The target is a helix-turn-helix domain-containing protein from Actinomycetota, and the sequence used here may be just one domain of it. The binder, a 126-residue nanobody, sits against a helical surface and a loop near the target's C-terminus.

Target sequence: MDEKVAKTPRPHMLDVDEVAELLRIKKGSAYEVIRKINAEQEARGRVVIRGRVRSDVFDALYFPEVD

Starting nanobody: QVQLQESGGGLVQAGGSLTLSCAVSGLDFIFYAMGWFRQAPGKEREFVAAIAPTERSAYYTDSVKGRFTISRDNAKNTVFLQMNSLKPEDTAVYYCAARDILSRLSRRSEEGYDYWGQGTQVTVSS

Predicted starting complex, target first:
Amino acid sequence: MDEKVAKTPRPHMLDVDEVAELLRIKKGSAYEVIRKINAEQEARGRVVIRGRVRSDVFDALYFPEVD
Amino acid sequence: QVQLQESGGGLVQAGGSLTLSCAVSGLDFIFYAMGWFRQAPGKEREFVAAIAPTERSAYYTDSVKGRFTISRDNAKNTVFLQMNSLKPEDTAVYYCAARDILSRLSRRSEEGYDYWGQGTQVTVSS
Repeated sequence: MDEKVAKTPRPHMLDVDEVAELLRIKKGSAYEVIRKINAEQEARGRVVIRGRVRSDVFDALYFPEVD
Repeated sequence: QVQLQESGGGLVQAGGSLTLSCAVSGLDFIFYAMGWFRQAPGKEREFVAAIAPTERSAYYTDSVKGRFTISRDNAKNTVFLQMNSLKPEDTAVYYCAARDILSRLSRRSEEGYDYWGQGTQVTVSS
């Protein structure tokens, strides 16, 4: 279920540079964020792409809706 | 070794303000949501506020909305609780806590938080 329509369309997948920009962190730290999320996704039986993270999964963790 | 150390507590008159700080070490701050809980004398510890790993998503218990503001400085590994318009009912020991971003437990429940500070006393006199 879509919870929001972004005013600027966000890609289905985020790369390291996009994660780094969104979180205002260094590239190395952004790699670690993607790796941690993807490891959990793989543990749930989901397909991941190395160096990429689904934007919906990332947003649910780092920019969750306020109640 | 993970450490959460609260500071900024004290005695303040009703209507006054305090800022609590929580210095965090031994964990990578971007992987943690942070929260504040409080425990008044004779009562169970209760949720006060939480903030996602970014500054954009903050959550509050109803009794503090509009008066308290949670914030974080990820560069300094520090979490803050700005408390304005303080009331005697806000008197409690305030605890800082850290929650793994991958936790499936509620951000409003103490069971969802893995690391805790020792607490700082806030006393609001009438």

Residues are numbered sequentially along each chain, with no antibody numbering scheme. All structures and all effects on binding come from computational prediction, and none has been measured.

At the start, the nanobody's CDR1 lies against target residues Glu32, Val33, Lys36 and Tyr62. CDR2 follows the target from Tyr62 to Val66, while CDR3 touches Leu61 and Tyr62 and forms salt bridges with Lys36, Glu40 and Asp67. Mutations are always in the nanobody, and each variant is compared with the working design, the best one so far.

The first variant combines Phe31 to Tyr in CDR1 with Ser57 to Thr in CDR2, and the modelled interaction gets much weaker. Tyr31 keeps the target's Val33 and Lys36 but loses Glu32, and the binder's Asp100 no longer pairs with Lys36. Thr57 retains the hydrogen bond to the backbone of target Pro64 and adds contact with Val66. The lost salt bridge may contribute to the drop.

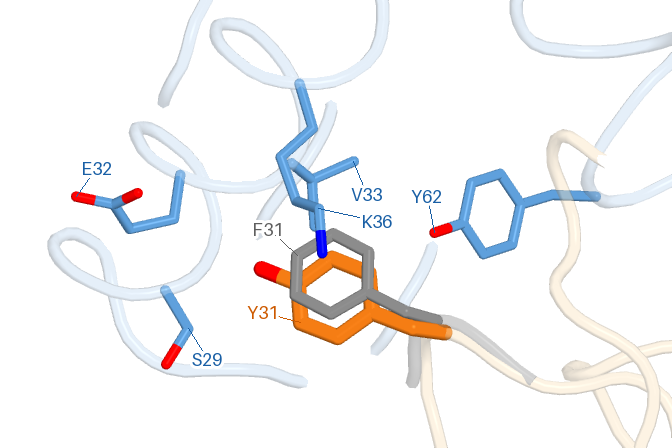
Phe31 to Tyr near target Glu32, Val33 and Lys36, with the old side chain gray, the new one orange and target residues blue. Only one of the repeated predictions is pictured each time, with dashes for its possible hydrogen bonds; the discussion ignores those that don't recur across predictions.

Ile30 to Val with Ile101 to Leu underperforms in silico. Both positions still touch the target's Tyr62, and Val30 keeps its backbone hydrogen bond there. Val30 also reaches target Ile25 and Val33, and Leu101 reaches Leu61, so the contacts do not explain the decline.

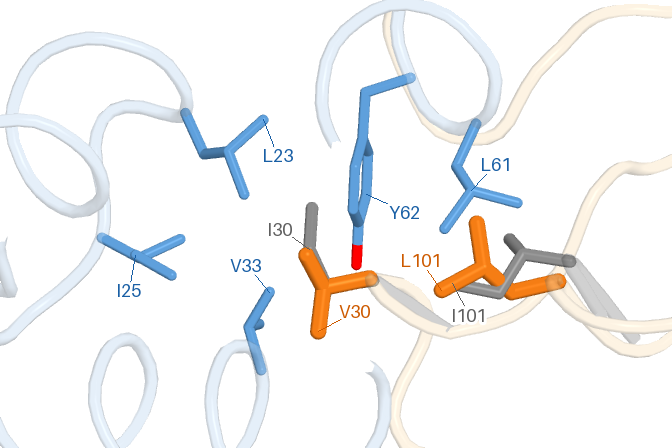
Ile30 to Val and Ile101 to Leu among target Ile25, Val33, Leu61 and Tyr62.

Phe31 to Leu with Ser57 to Thr is predicted to be tolerated, with no real gain, and is not kept. Like tyrosine, Leu31 touches target Val33 and Lys36 without Glu32, but here the Asp100 salt bridge survives. The binder's Arg107 gains a salt bridge to Asp67, while Tyr59 loses its hydrogen bond to Pro64. This variant differs from the first only at position 31, so leucine suits that position much better than tyrosine in this background.

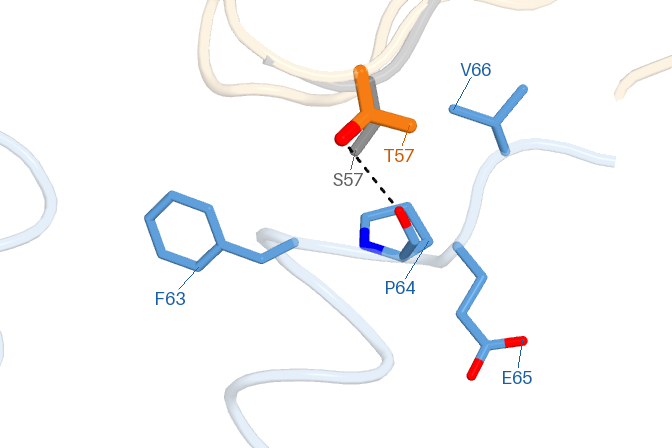
Ser57 to Thr beside target Pro64 and Val66.

In CDR3, Asp100 to Leu with Leu102 to Gln is predicted to be severely damaging. The model cannot place this nanobody reliably, so its contacts are unknown. The pair removes the charge that meets target Lys36 and puts a polar amide where leucine lay against Lys36, Glu40 and Leu61. Either could be responsible.

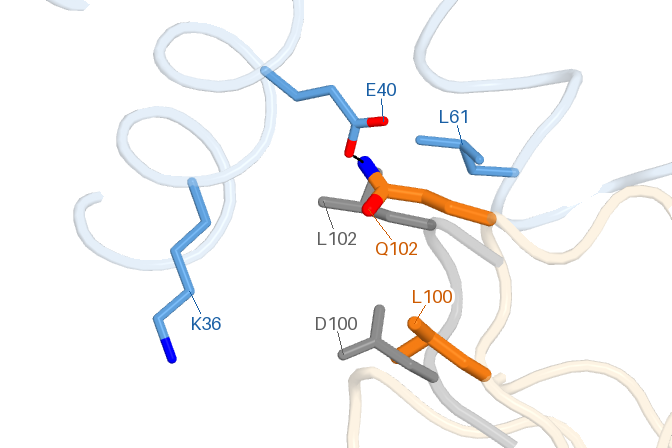
Asp100 to Leu and Leu102 to Gln near target Lys36, Glu40 and Leu61.

With Pro53 to Gly and Tyr59 to Arg, both in CDR2, the modelled interaction gets stronger. Proline only rested against the target's Tyr62, whereas glycine, which has a backbone NH, makes a backbone-to-backbone hydrogen bond with it. Arg59 preserves the tyrosine's hydrogen bonds to the backbone of target Pro64 and Glu65 and adds a salt bridge to Asp67. The binder's Thr54 and Ser57 lose their hydrogen bonds, but Ile30 gains target Leu23 and Val33. Either mutation could drive the gain, and both enter the working design.

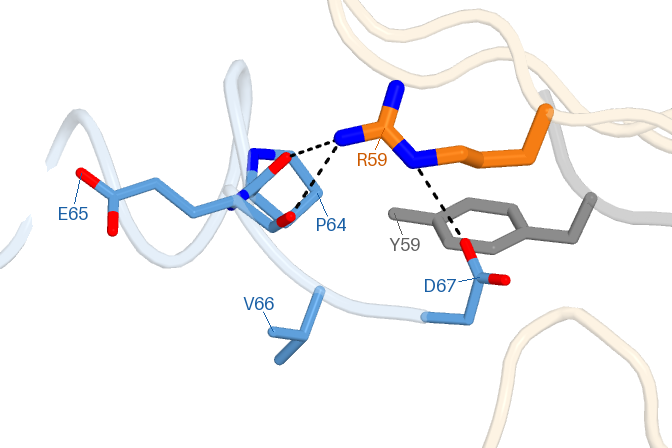
Tyr59 to Arg beside target Pro64, Glu65 and Asp67.

Ala52 to Glu with Ser57 to Thr underperforms by a wide margin in silico. Glu52 touches target Tyr62 and Pro64 as alanine did, and Thr57 settles against Phe63 and Pro64, which serine only grazed. The binder's Arg56 loses Phe63, and Arg59 loses its hydrogen bond to Pro64. A carboxylate in this largely nonpolar spot is a plausible cause, though it is not tested alone.

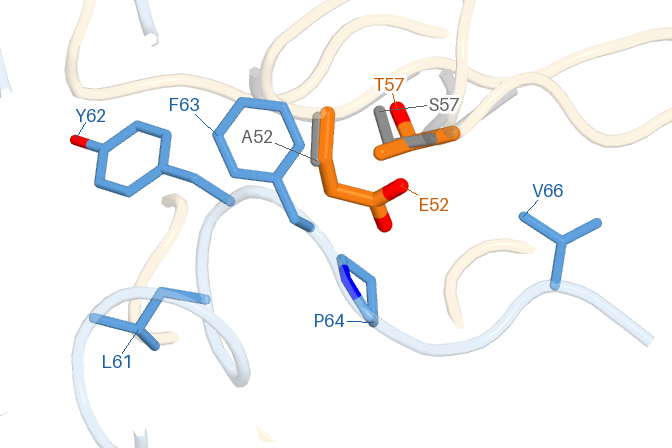
Ala52 to Glu and Ser57 to Thr near target Tyr62, Phe63 and Pro64.

Ser106 to Asn in CDR3 leaves the modelled interaction essentially unchanged and is not adopted. Both small polar side chains merely brush the target's Asp67, which suggests that this position is peripheral.

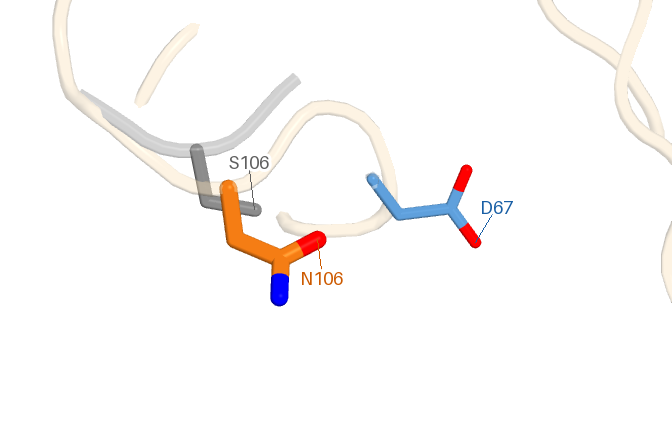
Ser106 to Asn near target Asp67.

On its own, Phe31 to Trp is predicted to be advantageous and joins the working design. The indole gives up target Glu32, keeps Val33 and Lys36, and extends to Ile37, while the binder's Asp28 gains a salt bridge to Lys36. Broader coverage of the nonpolar part of the helix may help. Bulk alone is therefore unlikely to explain the earlier result with tyrosine.

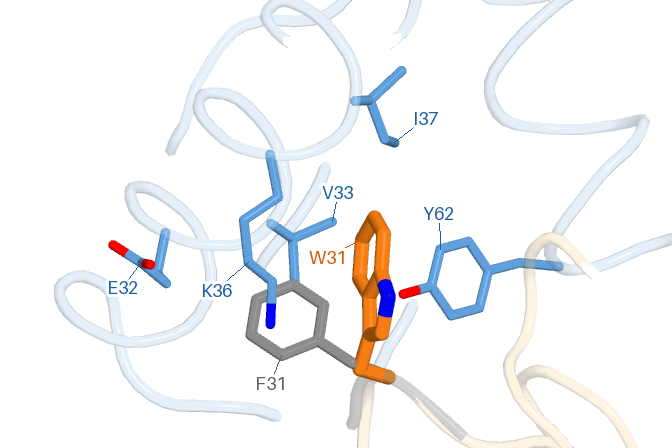
Phe31 to Trp against target Val33, Lys36 and Ile37.

Asp28 to Gln with Trp31 to Leu outperforms the tryptophan design in silico, and both mutations are carried forward. Gln28 trades the salt bridge with target Lys36 for contact with Glu32, and Leu31 holds Val33 and Lys36 but lets go of Ile37. Lys36 now pairs with the binder's Asp100 again and touches Ile101 and Leu102. The benefit may come from handing this lysine to CDR3, or from removing a negative charge near Glu32; the two mutations cannot be separated.

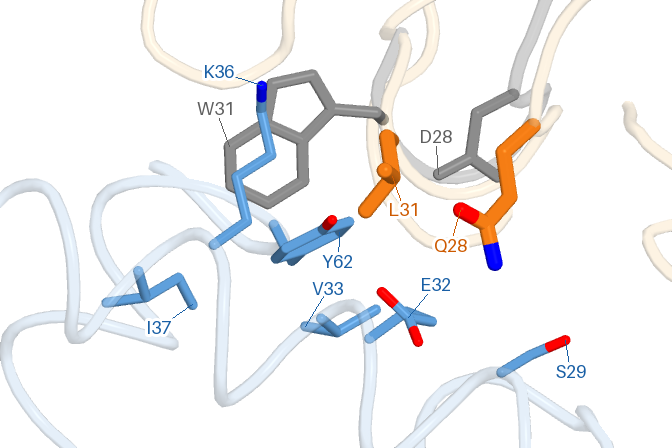
Asp28 to Gln and Trp31 to Leu near target Glu32, Val33 and Lys36.

Pairing Ile30 to Leu with Ile101 to Phe makes the modelled interaction far weaker, and no dependable binding arrangement emerges. In the working design, Ile30 nestles among target Leu23, Ile25, Val33 and Tyr62, and Ile101 meets Lys36, Leu61 and Tyr62. Both replacements are hydrophobic, so shape probably matters at one or both positions.

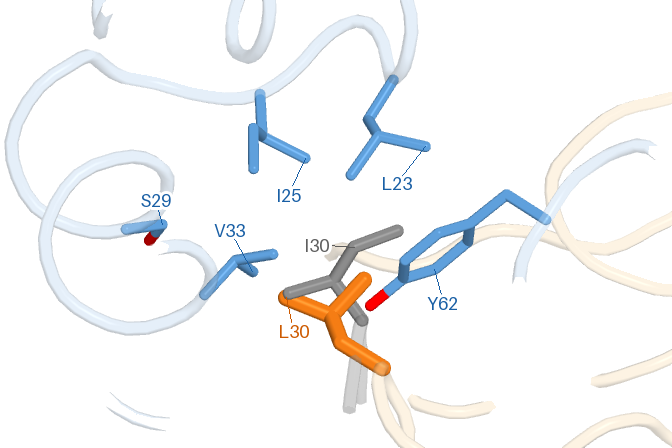
Ile30 to Leu among target Leu23, Ile25, Val33 and Tyr62.

Thr54 to Val with Leu102 to Tyr is predicted to be highly damaging. Val54 keeps target Phe63 and adds Leu23, but a salt bridge between the binder's Glu55 and target Arg24 disappears. Tyr102 stays on Glu40 and Leu61 and spreads to Ile37 and Arg44, leaving Lys36. The added contacts apparently do not make up for the losses.

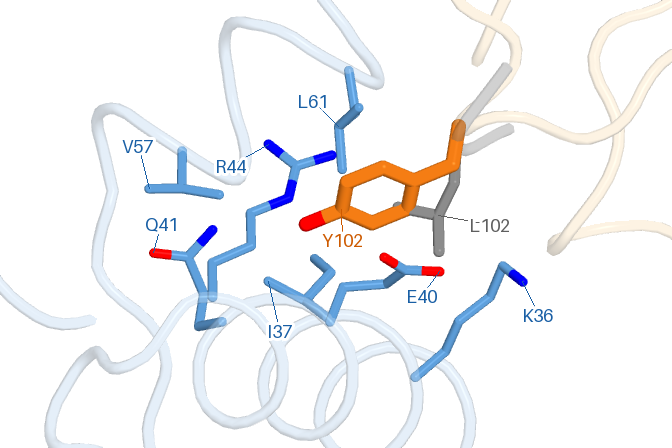
Leu102 to Tyr near target Lys36, Ile37, Glu40, Arg44 and Leu61.

For Thr54 to Ser alone, the modelled interaction stays about level, and threonine remains. Serine only skims target Tyr62 and Phe63, and the Glu55 bridge to Arg24 is again lost. Neither that bridge nor close contact between position 54 and Phe63 seems essential, so the bridge alone is unlikely to explain the previous variant.

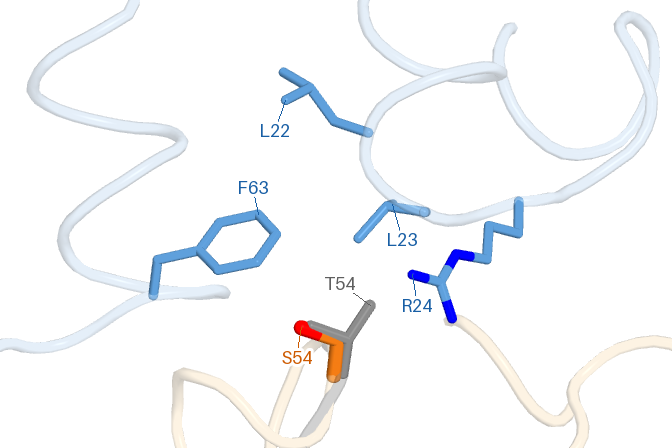
Thr54 to Ser near target Arg24 and Phe63.

The single mutation Ile101 to Gln underperforms in silico. Glutamine keeps target Tyr62 but loses Lys36 and Leu61, and the binder's Gly53 loses its backbone hydrogen bond to Tyr62. A new hydrogen bond from Arg107 to the backbone of target Leu61 does not compensate. A compact nonpolar side chain seems to fit here better than a flexible amide.

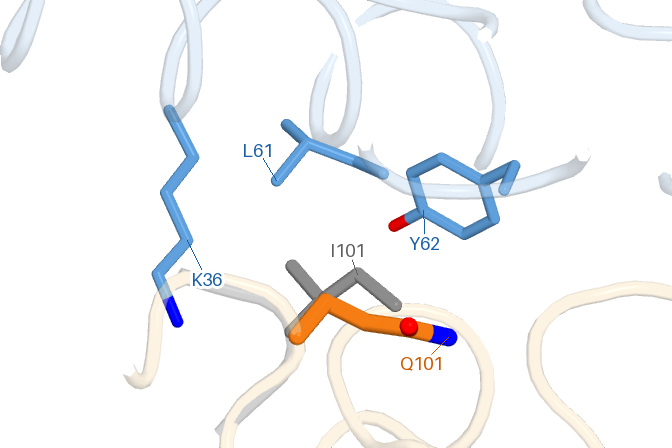
Ile101 to Gln beside target Lys36, Leu61 and Tyr62.

When Thr54 to Trp is combined with Arg59 to Trp, the modelled interaction weakens sharply. Trp54 extends beyond target Phe63 to Leu23, Arg24 and Tyr62, and Trp59 lies on Pro64 and Val66 without arginine's hydrogen bond. The binder's Ser57 regains its bond to Pro64, but Gly53 and framework Asn74 lose theirs to the backbone of Tyr62 and Leu23. The large rings probably push CDR2 out of position.

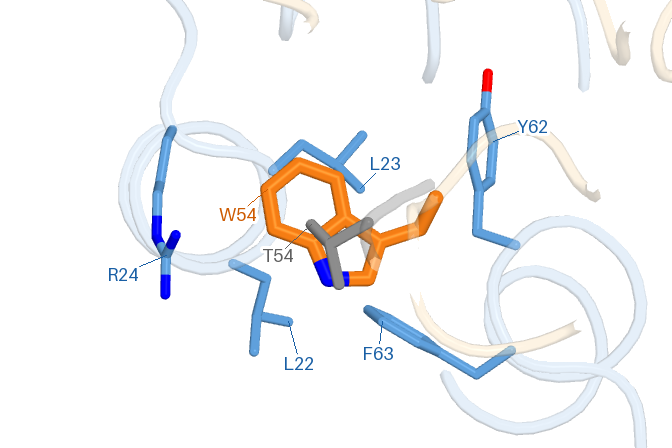
Thr54 to Trp near target Leu23, Arg24, Tyr62 and Phe63.

Gln28 to His is predicted to be tolerated but no better, so glutamine stays. Histidine maintains contact with target Glu32 and adds a hydrogen bond to Ser29, which may be too exposed to be worth much.

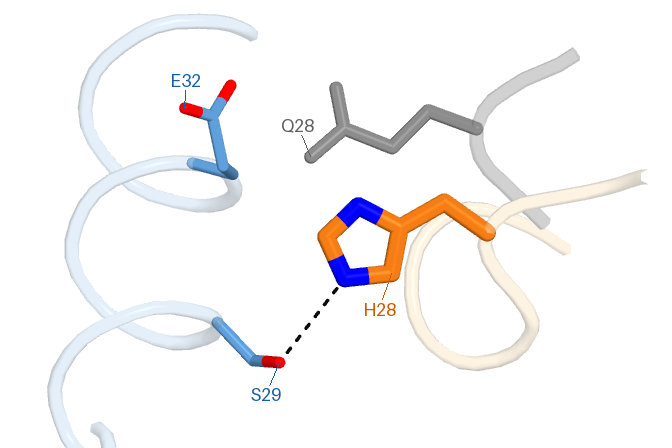
Gln28 to His beside target Ser29 and Glu32.

Gly53 to Arg with Thr54 to Asp underperforms badly in silico, and the predicted placement is too uncertain to read contacts from. The pair puts charged side chains where glycine bonded to the backbone of target Tyr62 and threonine touched Phe63. Crowding or burial of charge could be the cause.

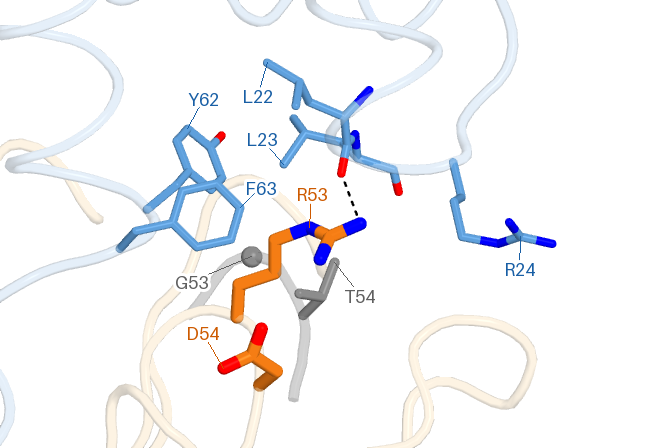
Gly53 to Arg and Thr54 to Asp near target Arg24, Tyr62 and Phe63.

The best design overall carries Asp28 to Gln, Phe31 to Leu, Pro53 to Gly and Tyr59 to Arg. Its interface is confidently predicted, and its modelled interaction is much stronger than the starting nanobody's.

Final nanobody: QVQLQESGGGLVQAGGSLTLSCAVSGLQFILYAMGWFRQAPGKEREFVAAIAGTERSARYTDSVKGRFTISRDNAKNTVFLQMNSLKPEDTAVYYCAARDILSRLSRRSEEGYDYWGQGTQVTVSS

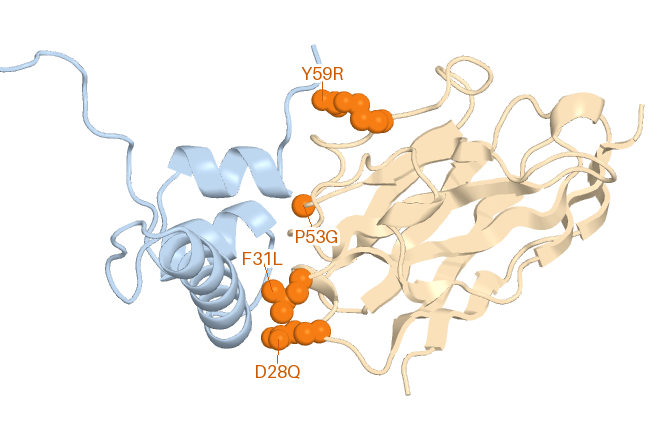
The whole final complex, target in pale blue and binder in pale orange, with side chains that differ from the start as orange spheres.

The predictions favor a binder that surrounds the target's Tyr62, with isoleucine at binder positions 30 and 101 covering the nearby nonpolar surface and small residues at 52 to 54 letting CDR2 bond to the target backbone. Gly53 together with Arg59, which hydrogen-bonds to Pro64, is the preferred pairing there. On the helix, they favor leucine or tryptophan at 31 against Val33 and Lys36, and a neutral polar residue at 28 alongside Leu31. The best design also keeps Asp100 and Leu102 at target Lys36, and Arg104 opposite Glu40. Position 106 accepts serine or asparagine.

The predictions disfavor glutamine at 101 and tyrosine at 31. On evidence from paired mutations only, they also argue against charged or bulky side chains at 52 to 54, reshaping the two isoleucines, and replacing Asp100 or Leu102. Extra contact alone does not reliably improve predicted binding to this target.